The starting design is a nanobody set against sirohydrochlorin cobaltochelatase from Sulfolobales.

Target sequence: MLGVLLVLHGSKIPEWKDVGIKYAEYLSKYFSLVEFGFLEFNKPTLSEALSNLLAKGADKIVVVPLLFATGTHFRRDIPRLLGIDNDEKKIRYMGREIEITIADPLGFDEKIGEVLVKRVNETYNKNY

Starting nanobody: EVQLVESGGGLVQAGESLRLSCAASGSTSGINGMGWYRQPPGKQREGVAAIIIVGMIWYAESVKGRFAISKANAKNTVYLQMNSLRPEDTAVYYCKVIRGFDVYWGQGTQVTVSS

Predicted starting complex, target first:
Amino acid sequence: MLGVLLVLHGSKIPEWKDVGIKYAEYLSKYFSLVEFGFLEFNKPTLSEALSNLLAKGADKIVVVPLLFATGTHFRRDIPRLLGIDNDEKKIRYMGREIEITIADPLGFDEKIGEVLVKRVNETYNKNY
Amino acid sequence: EVQLVESGGGLVQAGESLRLSCAASGSTSGINGMGWYRQPPGKQREGVAAIIIVGMIWYAESVKGRFAISKANAKNTVYLQMNSLRPEDTAVYYCKVIRGFDVYWGQGTQVTVSS
């Protein structure tokens, strides 16, 4: 059963939880099991989110970073927190086999570019 | 800072067993993974087994079914039970601990398996 783990970095600014909720709800339109978690600063933690997916029966987990690419540090830090910085391991949890795959960060995407264009146009039209 | 103390290595005959242990001390709050790596003679360090976030476990294919990793929760101690040892298992075995974004390594313990 596919589980989606949406990962946010977190911030000391308290409204980051609301962002996680909104994107997790969006993903839930397309996937049955969706949780979100923060790398640091905020709740839920990555550990809490992952525990919830496993408890709900997920055995194939796609970790989706809601971040633009931050280079080597980001790709290193998520595997380290998960404990899988050596790829190609068969993972077991309470007698179950688990697969974890980490998706690329957002990077460039035309859909994101469309949002940027929309923001420019809305701001320009409001002020001019 | 995390300090690691490894023990249990030695010389054994093929088919015998050994049990390694690694105790973590110091700033151990937030440890999210503990495991074992090994460096065979003339080779690069390779993963053996680990207990990772939320208690998930992995094994290298070469040791699956022969080795068992376990943890004493209250002691921040991880164990590696190595059964049916083979000469190919000869290596320096290192404990690895992950705490947040930081990685800590033990100094290693020699395991030698004679035929």
């Amino acid at each position: 059963m596919l589980g989606v783990l949406l990962v946010l970095h977190g911030s000391k600014i308290p409204e980051w939880k609301d962002v996680g909720i909104k994107y997790a709800e969006y993903l839930s339109k397309y996937f049955s099991l969706v949780e979100f978690g923060f790398l640091e600063f905020n709740k839920p933690t990555l550990s809490e989110a992952l525990s919830n997916l496993l408890a709900k029966g997920a055995d194939k987990i796609v970790v989706v970073p809601l971040l633009f690419a931050t280079g080597t540090h980001f790709r290193r830090d998520i595997p380290r927190l998960l404990g899988i910085d050596n790829d190609e391991k068969k993972i077991r949890y309470m007698g179950r086999e688990i697969e974890i795959t980490i998706a690329d960060p957002l990077g460039f995407d035309e859909k994101i570019g469309e949002v940027l264009v929309k923001r420019v146009n809305e701001t320009y039209n409001k002020n001019y | 800072e995390v300090q690691l103390v490894e023990s249990g290595g030695g010389l054994v005959q093929a088919g015998e067993s050994l049990r390694l242990s690694c105790a973590a001390s110091g700033s151990t709050s937030g440890i999210n993974g503990m495991g074992w790596y090994r460096q065979p003679p003339g080779k690069q360090r390779e993963g053996v087994a680990a207990i990772i976030i939320v208690g998930m476990i992995w094994y290298a294919e070469s040791v699956k079914g022969r080795f068992a990793i376990s943890k004493a929760n209250a002691k921040n101690t991880v164990y590696l039970q190595m059964n049916s040892l083979r000469p190919e298992d000869t290596a320096v075995y290192y404990c690895k601990v992950i705490r947040g974004f930081d990685v800590y390594w033990g100094q290693g313990t020699q395991v030698t398996v004679s035929s």

Each chain is numbered sequentially, without an antibody numbering scheme. Nothing here was assayed: the structures and all effects on binding are a model's predictions.

The nanobody's CDR2 lies across target helix residues S47, L50, L54 and L82 and reaches a strand, where binder I57 makes a backbone-to-backbone hydrogen bond with target R92. CDR1 touches target L81. CDR3 rests against target D77, R80 and L81, and its K96 forms a salt bridge with target D85. Each mutant changes the nanobody and is compared with the parent sequence, the best design up to that point.

## F101N in CDR3

Binder F101 packs against target E40, D77 and L81, and its backbone hydrogen-bonds to R80. Can a small, polar asparagine stand in for it?

The mutation brings a large predicted loss. The mutant has no reliable pose, so its contacts are unknown, but asparagine probably cannot replace the ring's broad cover of target L81.

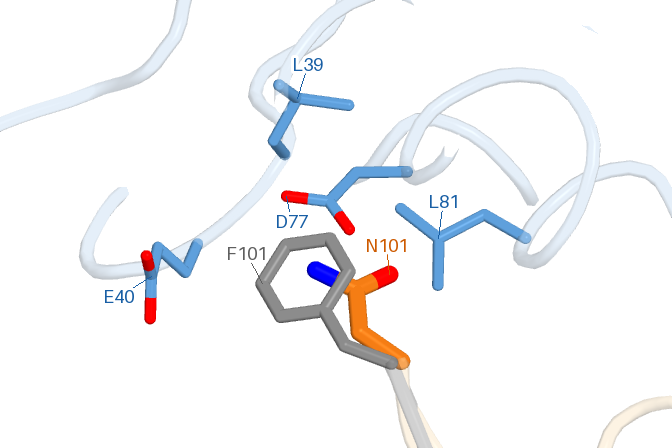
F101N laid onto the parent's pose near target E40, D77 and L81, with the old side chain gray, the new one orange and target residues blue. Only one of the repeated predictions is pictured each time, with dashes for its possible hydrogen bonds; a bond that most other predictions lack is treated as absent in the text.

## I53V in CDR2

Binder I53 sits against target S47 and L82. What happens when valine shortens it by a carbon?

Predicted affinity is lower. V53 keeps both partners, while binder I52 leaves target L82 and binder W58 loses a hydrogen bond to G83. Other contacts form, however, and the cause of the loss is unclear.

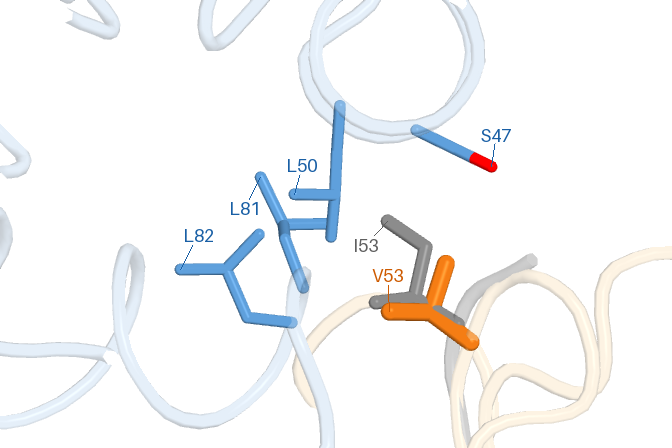
I53V beside target S47, L50 and L82.

## G33R in CDR1

Binder G33 has no lasting contact with the target. How does a long, positive arginine fare here?

Computed binding goes up, and this mutant becomes the parent sequence. R33 lies against target G83, hydrogen-bonds to its backbone and forms a salt bridge with E88. Nearby contacts shift much as they did with I53V, so the gain probably comes from arginine's own bonds to this acidic loop.

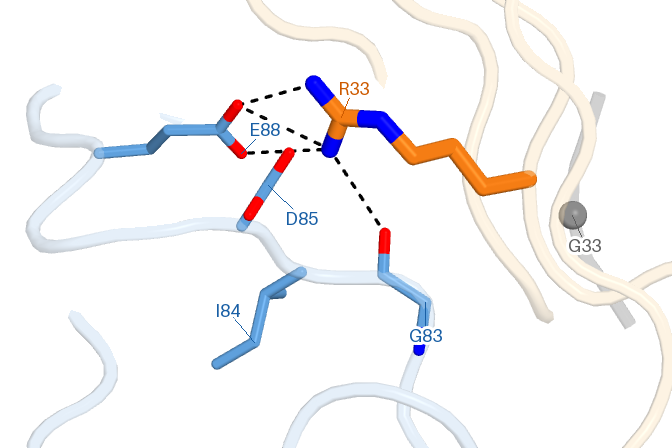
G33R beside target G83, D85 and E88.

## I53V with R33 present

In the new parent, binder I53 touches target L50 as well as S47 and L82. What does valine do in this setting?

Predicted affinity is about the same, and the parent keeps I53. V53 gives up L50 but holds the other partners. The cost of a mutation evidently can depend on the surrounding sequence.

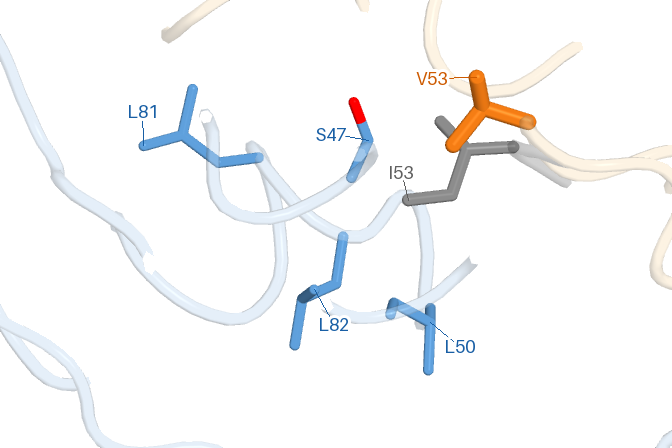
I53V near target S47, L50, L81 and L82.

## W58R in CDR2

Binder W58 packs against target E88 and I91 and hydrogen-bonds to the backbone of K89. With a glutamate so close, how does arginine compare?

Predicted affinity falls sharply. R58 touches only E88, without a salt bridge, although binder R33 gains one with target D85. Losing the large ring over I91 and the bond to K89 likely outweighs any benefit from the charge.

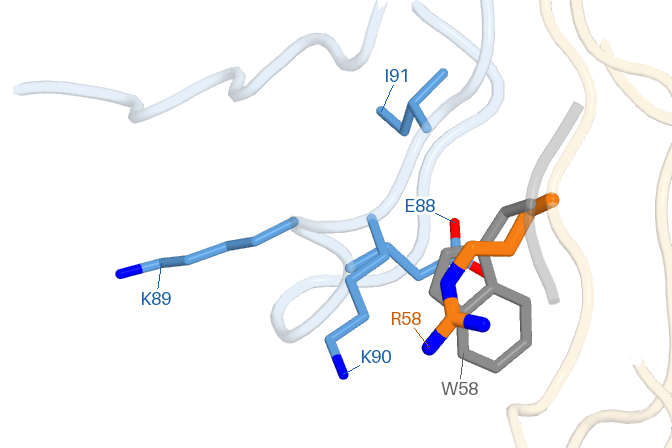
W58R beside target E88, K89 and I91.

## R33Y in CDR1

Binder R33 holds the backbone of target G83 and pairs with E88. Can tyrosine, with its ring and hydroxyl, do that job?

The change is predicted to weaken binding. Y33 still rests on G83, but the hydrogen bond and salt bridge are gone, suggesting that bulk cannot replace arginine's charged tip.

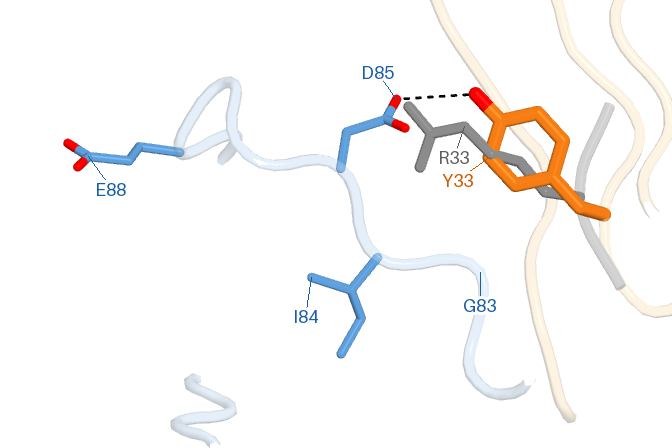
R33Y beside target G83, D85 and E88.

## V54L in CDR2

Binder V54 lies against target L50 and S51. What follows from lengthening it to leucine?

Predicted affinity rises, and V54L joins G33R in the parent sequence. Leucine has the same partners, while binder I52 picks up target I91 and binder M56 leaves target L54. The longer nonpolar side chain may fit the helix surface more fully, though the contacts alone do not settle this.

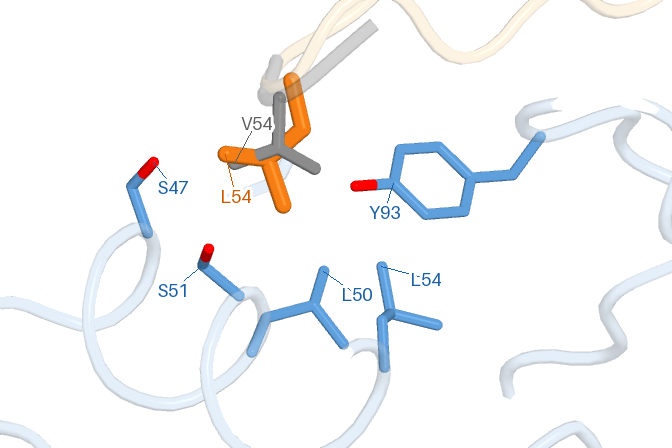
V54L beside target L50, S51 and L54.

## I53V with R33 and L54 present

Binder I53 still touches target S47, L50 and L82. Does its length matter with leucine next door?

Computed binding is essentially unchanged, so I53 stays. V53 touches only L82, and binder M56 loses target I100. The contact with L82 may be the one that counts most at position 53.

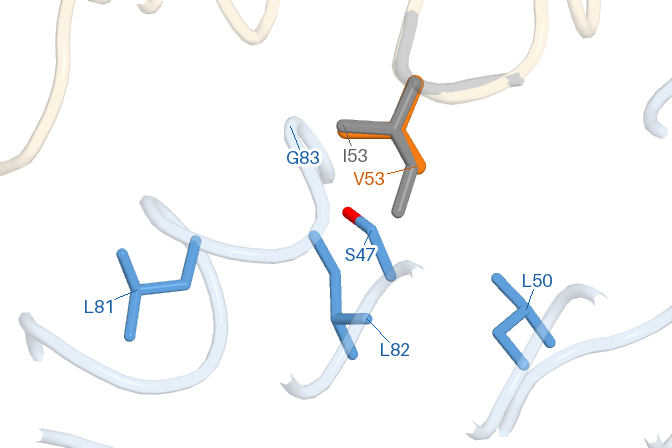
I53V near target S47, L50 and L82.

## F101Y in CDR3

Binder F101 now packs against target D77 and L81, with its backbone bonded to R80. What does adding a hydroxyl to the ring do?

There is no clear predicted gain or loss, and F101 is kept. Y101 reproduces the same contacts. Taken with F101N, this suggests that the ring matters and the hydroxyl is merely tolerated.

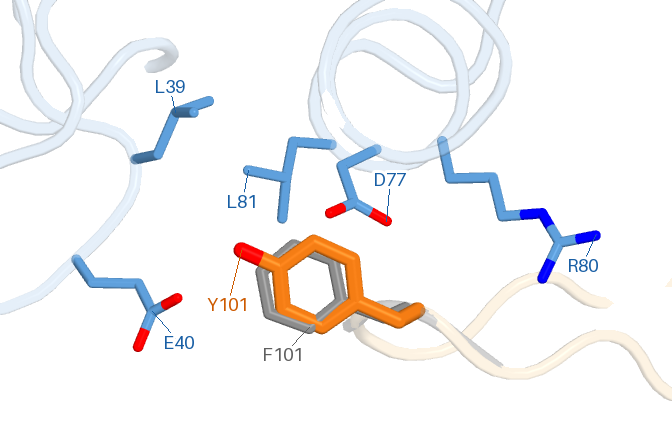
F101Y beside target D77, R80 and L81.

## R33V in CDR1

Binder R33 again bonds to target G83 and E88. How does a compact, nonpolar valine serve in its place?

Predicted affinity is far lower. V33 touches G83 but makes neither polar bond, and binder W58 swaps its hydrogen bond from target K89 to G83. Like tyrosine, valine lacks the charge this loop seems to favor, and its short reach may add to the cost.

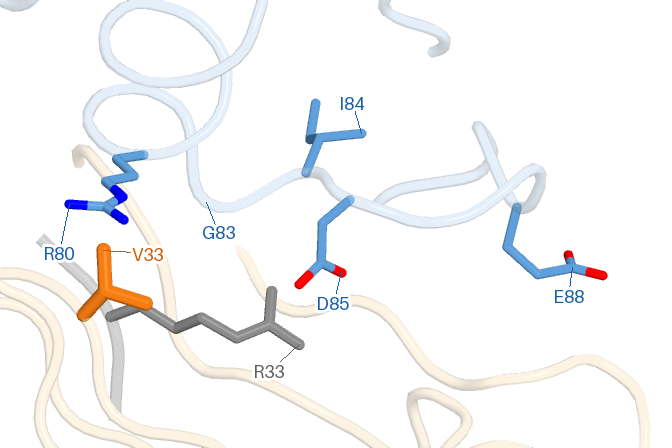
R33V near target G83, D85 and E88.

## M56Y in CDR2

Binder M56 nestles among target I91, Y93 and I100. How does tyrosine suit this hydrophobic cluster?

Computed binding goes down steeply, and the model cannot place the mutant with confidence. One possible reason is that flexible methionine adapts to a space that a rigid, polar-tipped ring cannot fit.

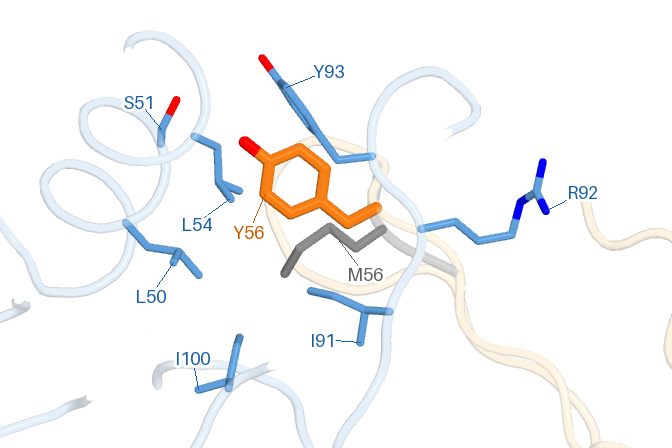
M56Y among target I91, Y93 and I100.

## I52A in CDR2

Binder I52 lies against target G83 and I91. What is the effect of trimming it to alanine?

The result is a large predicted loss. A52 reaches only G83, and neighboring binder I53 loses target S47, L50 and L82. The bulk of I52 thus appears to help seat this part of CDR2.

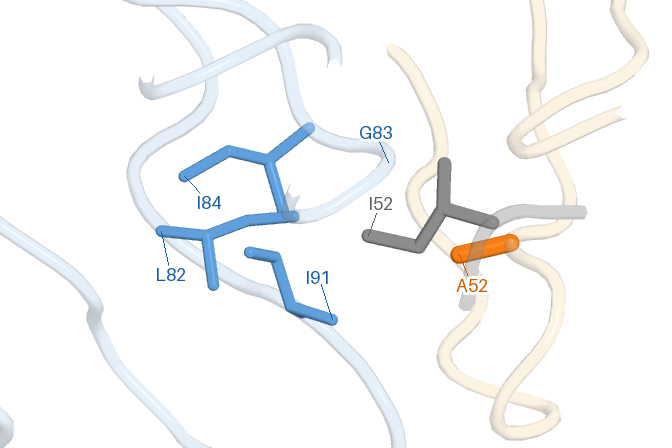
I52A near target L82, G83 and I91.

## K96R in CDR3

Binder K96 forms a salt bridge with target D85. Does it matter which positive residue supplies it?

Predicted affinity holds about level, and the parent retains K96. R96 keeps the bridge, while binder E61 loses its own with target K90. Either positive side chain seems able to serve D85.

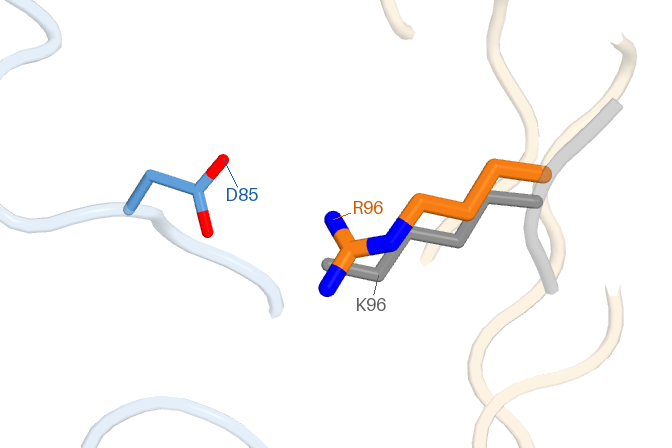
K96R beside target D85.

## W58Q in CDR2

Binder W58 covers target E88 and I91 and bonds to the backbone of K89. Can glutamine, another hydrogen-bond donor, take over?

Predicted affinity falls, though less than with arginine. Q58 keeps I91 and bonds to the backbone of E88 instead. Binder R33 and E61 lose their salt bridges, and E61 ends up near the like-charged target E88. Keeping I91 may soften the loss, but the full ring seems to hold this region better.

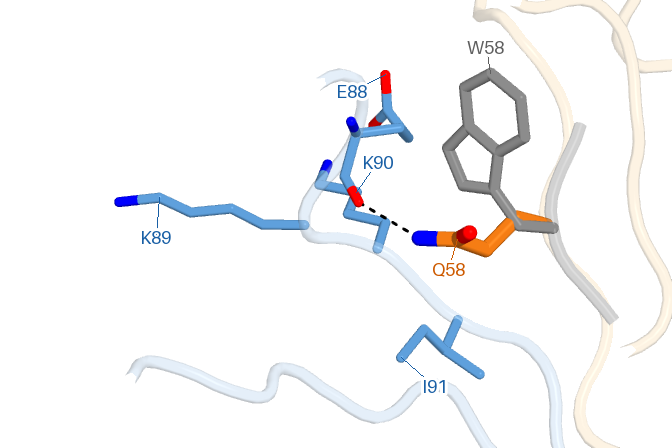
W58Q beside target E88, K89 and I91.

## I53T in CDR2

Binder I53 packs against target S47, L50 and L82. What about threonine, shaped like valine but carrying a hydroxyl?

It is predicted to weaken binding. T53 hydrogen-bonds to S47 and keeps L82, but loses L50. Since valine is tolerated in this parent, polarity is the likelier culprit: the new bond may not repay the cost of stripping water from a hydroxyl.

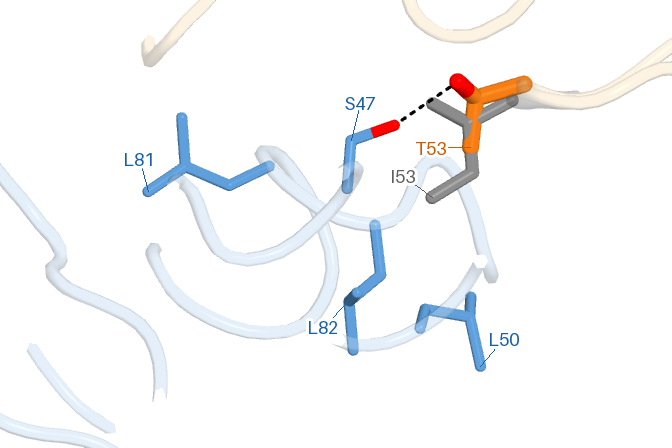
I53T beside target S47, L50 and L82.

## What this target wants from a binder

The best design carries G33R and V54L. Its predicted affinity is far higher than that of the starting design, and its interface is modelled with moderate confidence.

Final nanobody: EVQLVESGGGLVQAGESLRLSCAASGSTSGINRMGWYRQPPGKQREGVAAIIILGMIWYAESVKGRFAISKANAKNTVYLQMNSLRPEDTAVYYCKVIRGFDVYWGQGTQVTVSS

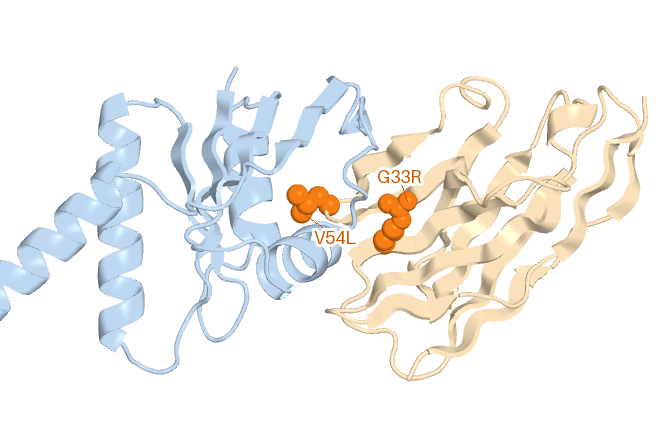
The final complex, with the target pale blue, the binder pale orange and the side chains from G33R and V54L as orange spheres.

The predictions favor a hydrophobic CDR2 spanning the target's helices and strand. On the binder, that means isoleucine at 52 against target G83 and I91, a nonpolar residue at 53 against L82, with isoleucine the safer choice, and leucine at 54 against L50 and S51. Methionine at 56 suits the cluster of target I91, Y93 and I100, and tryptophan at 58 both covers I91 and bonds to the K89 backbone.

The target's acidic loop favors well-placed positive charge: arginine at binder position 33 for E88 and the G83 backbone, and lysine or arginine at 96 for D85. Binder position 101 does best with phenylalanine or tyrosine over target D77 and L81.

The predictions argue against an uncharged residue at binder position 33, alanine at 52, tyrosine at 56, and replacing the nonpolar or aromatic side chains at 53, 58 or 101 with polar, nonaromatic ones, even when a new hydrogen bond or an opposite charge is within reach.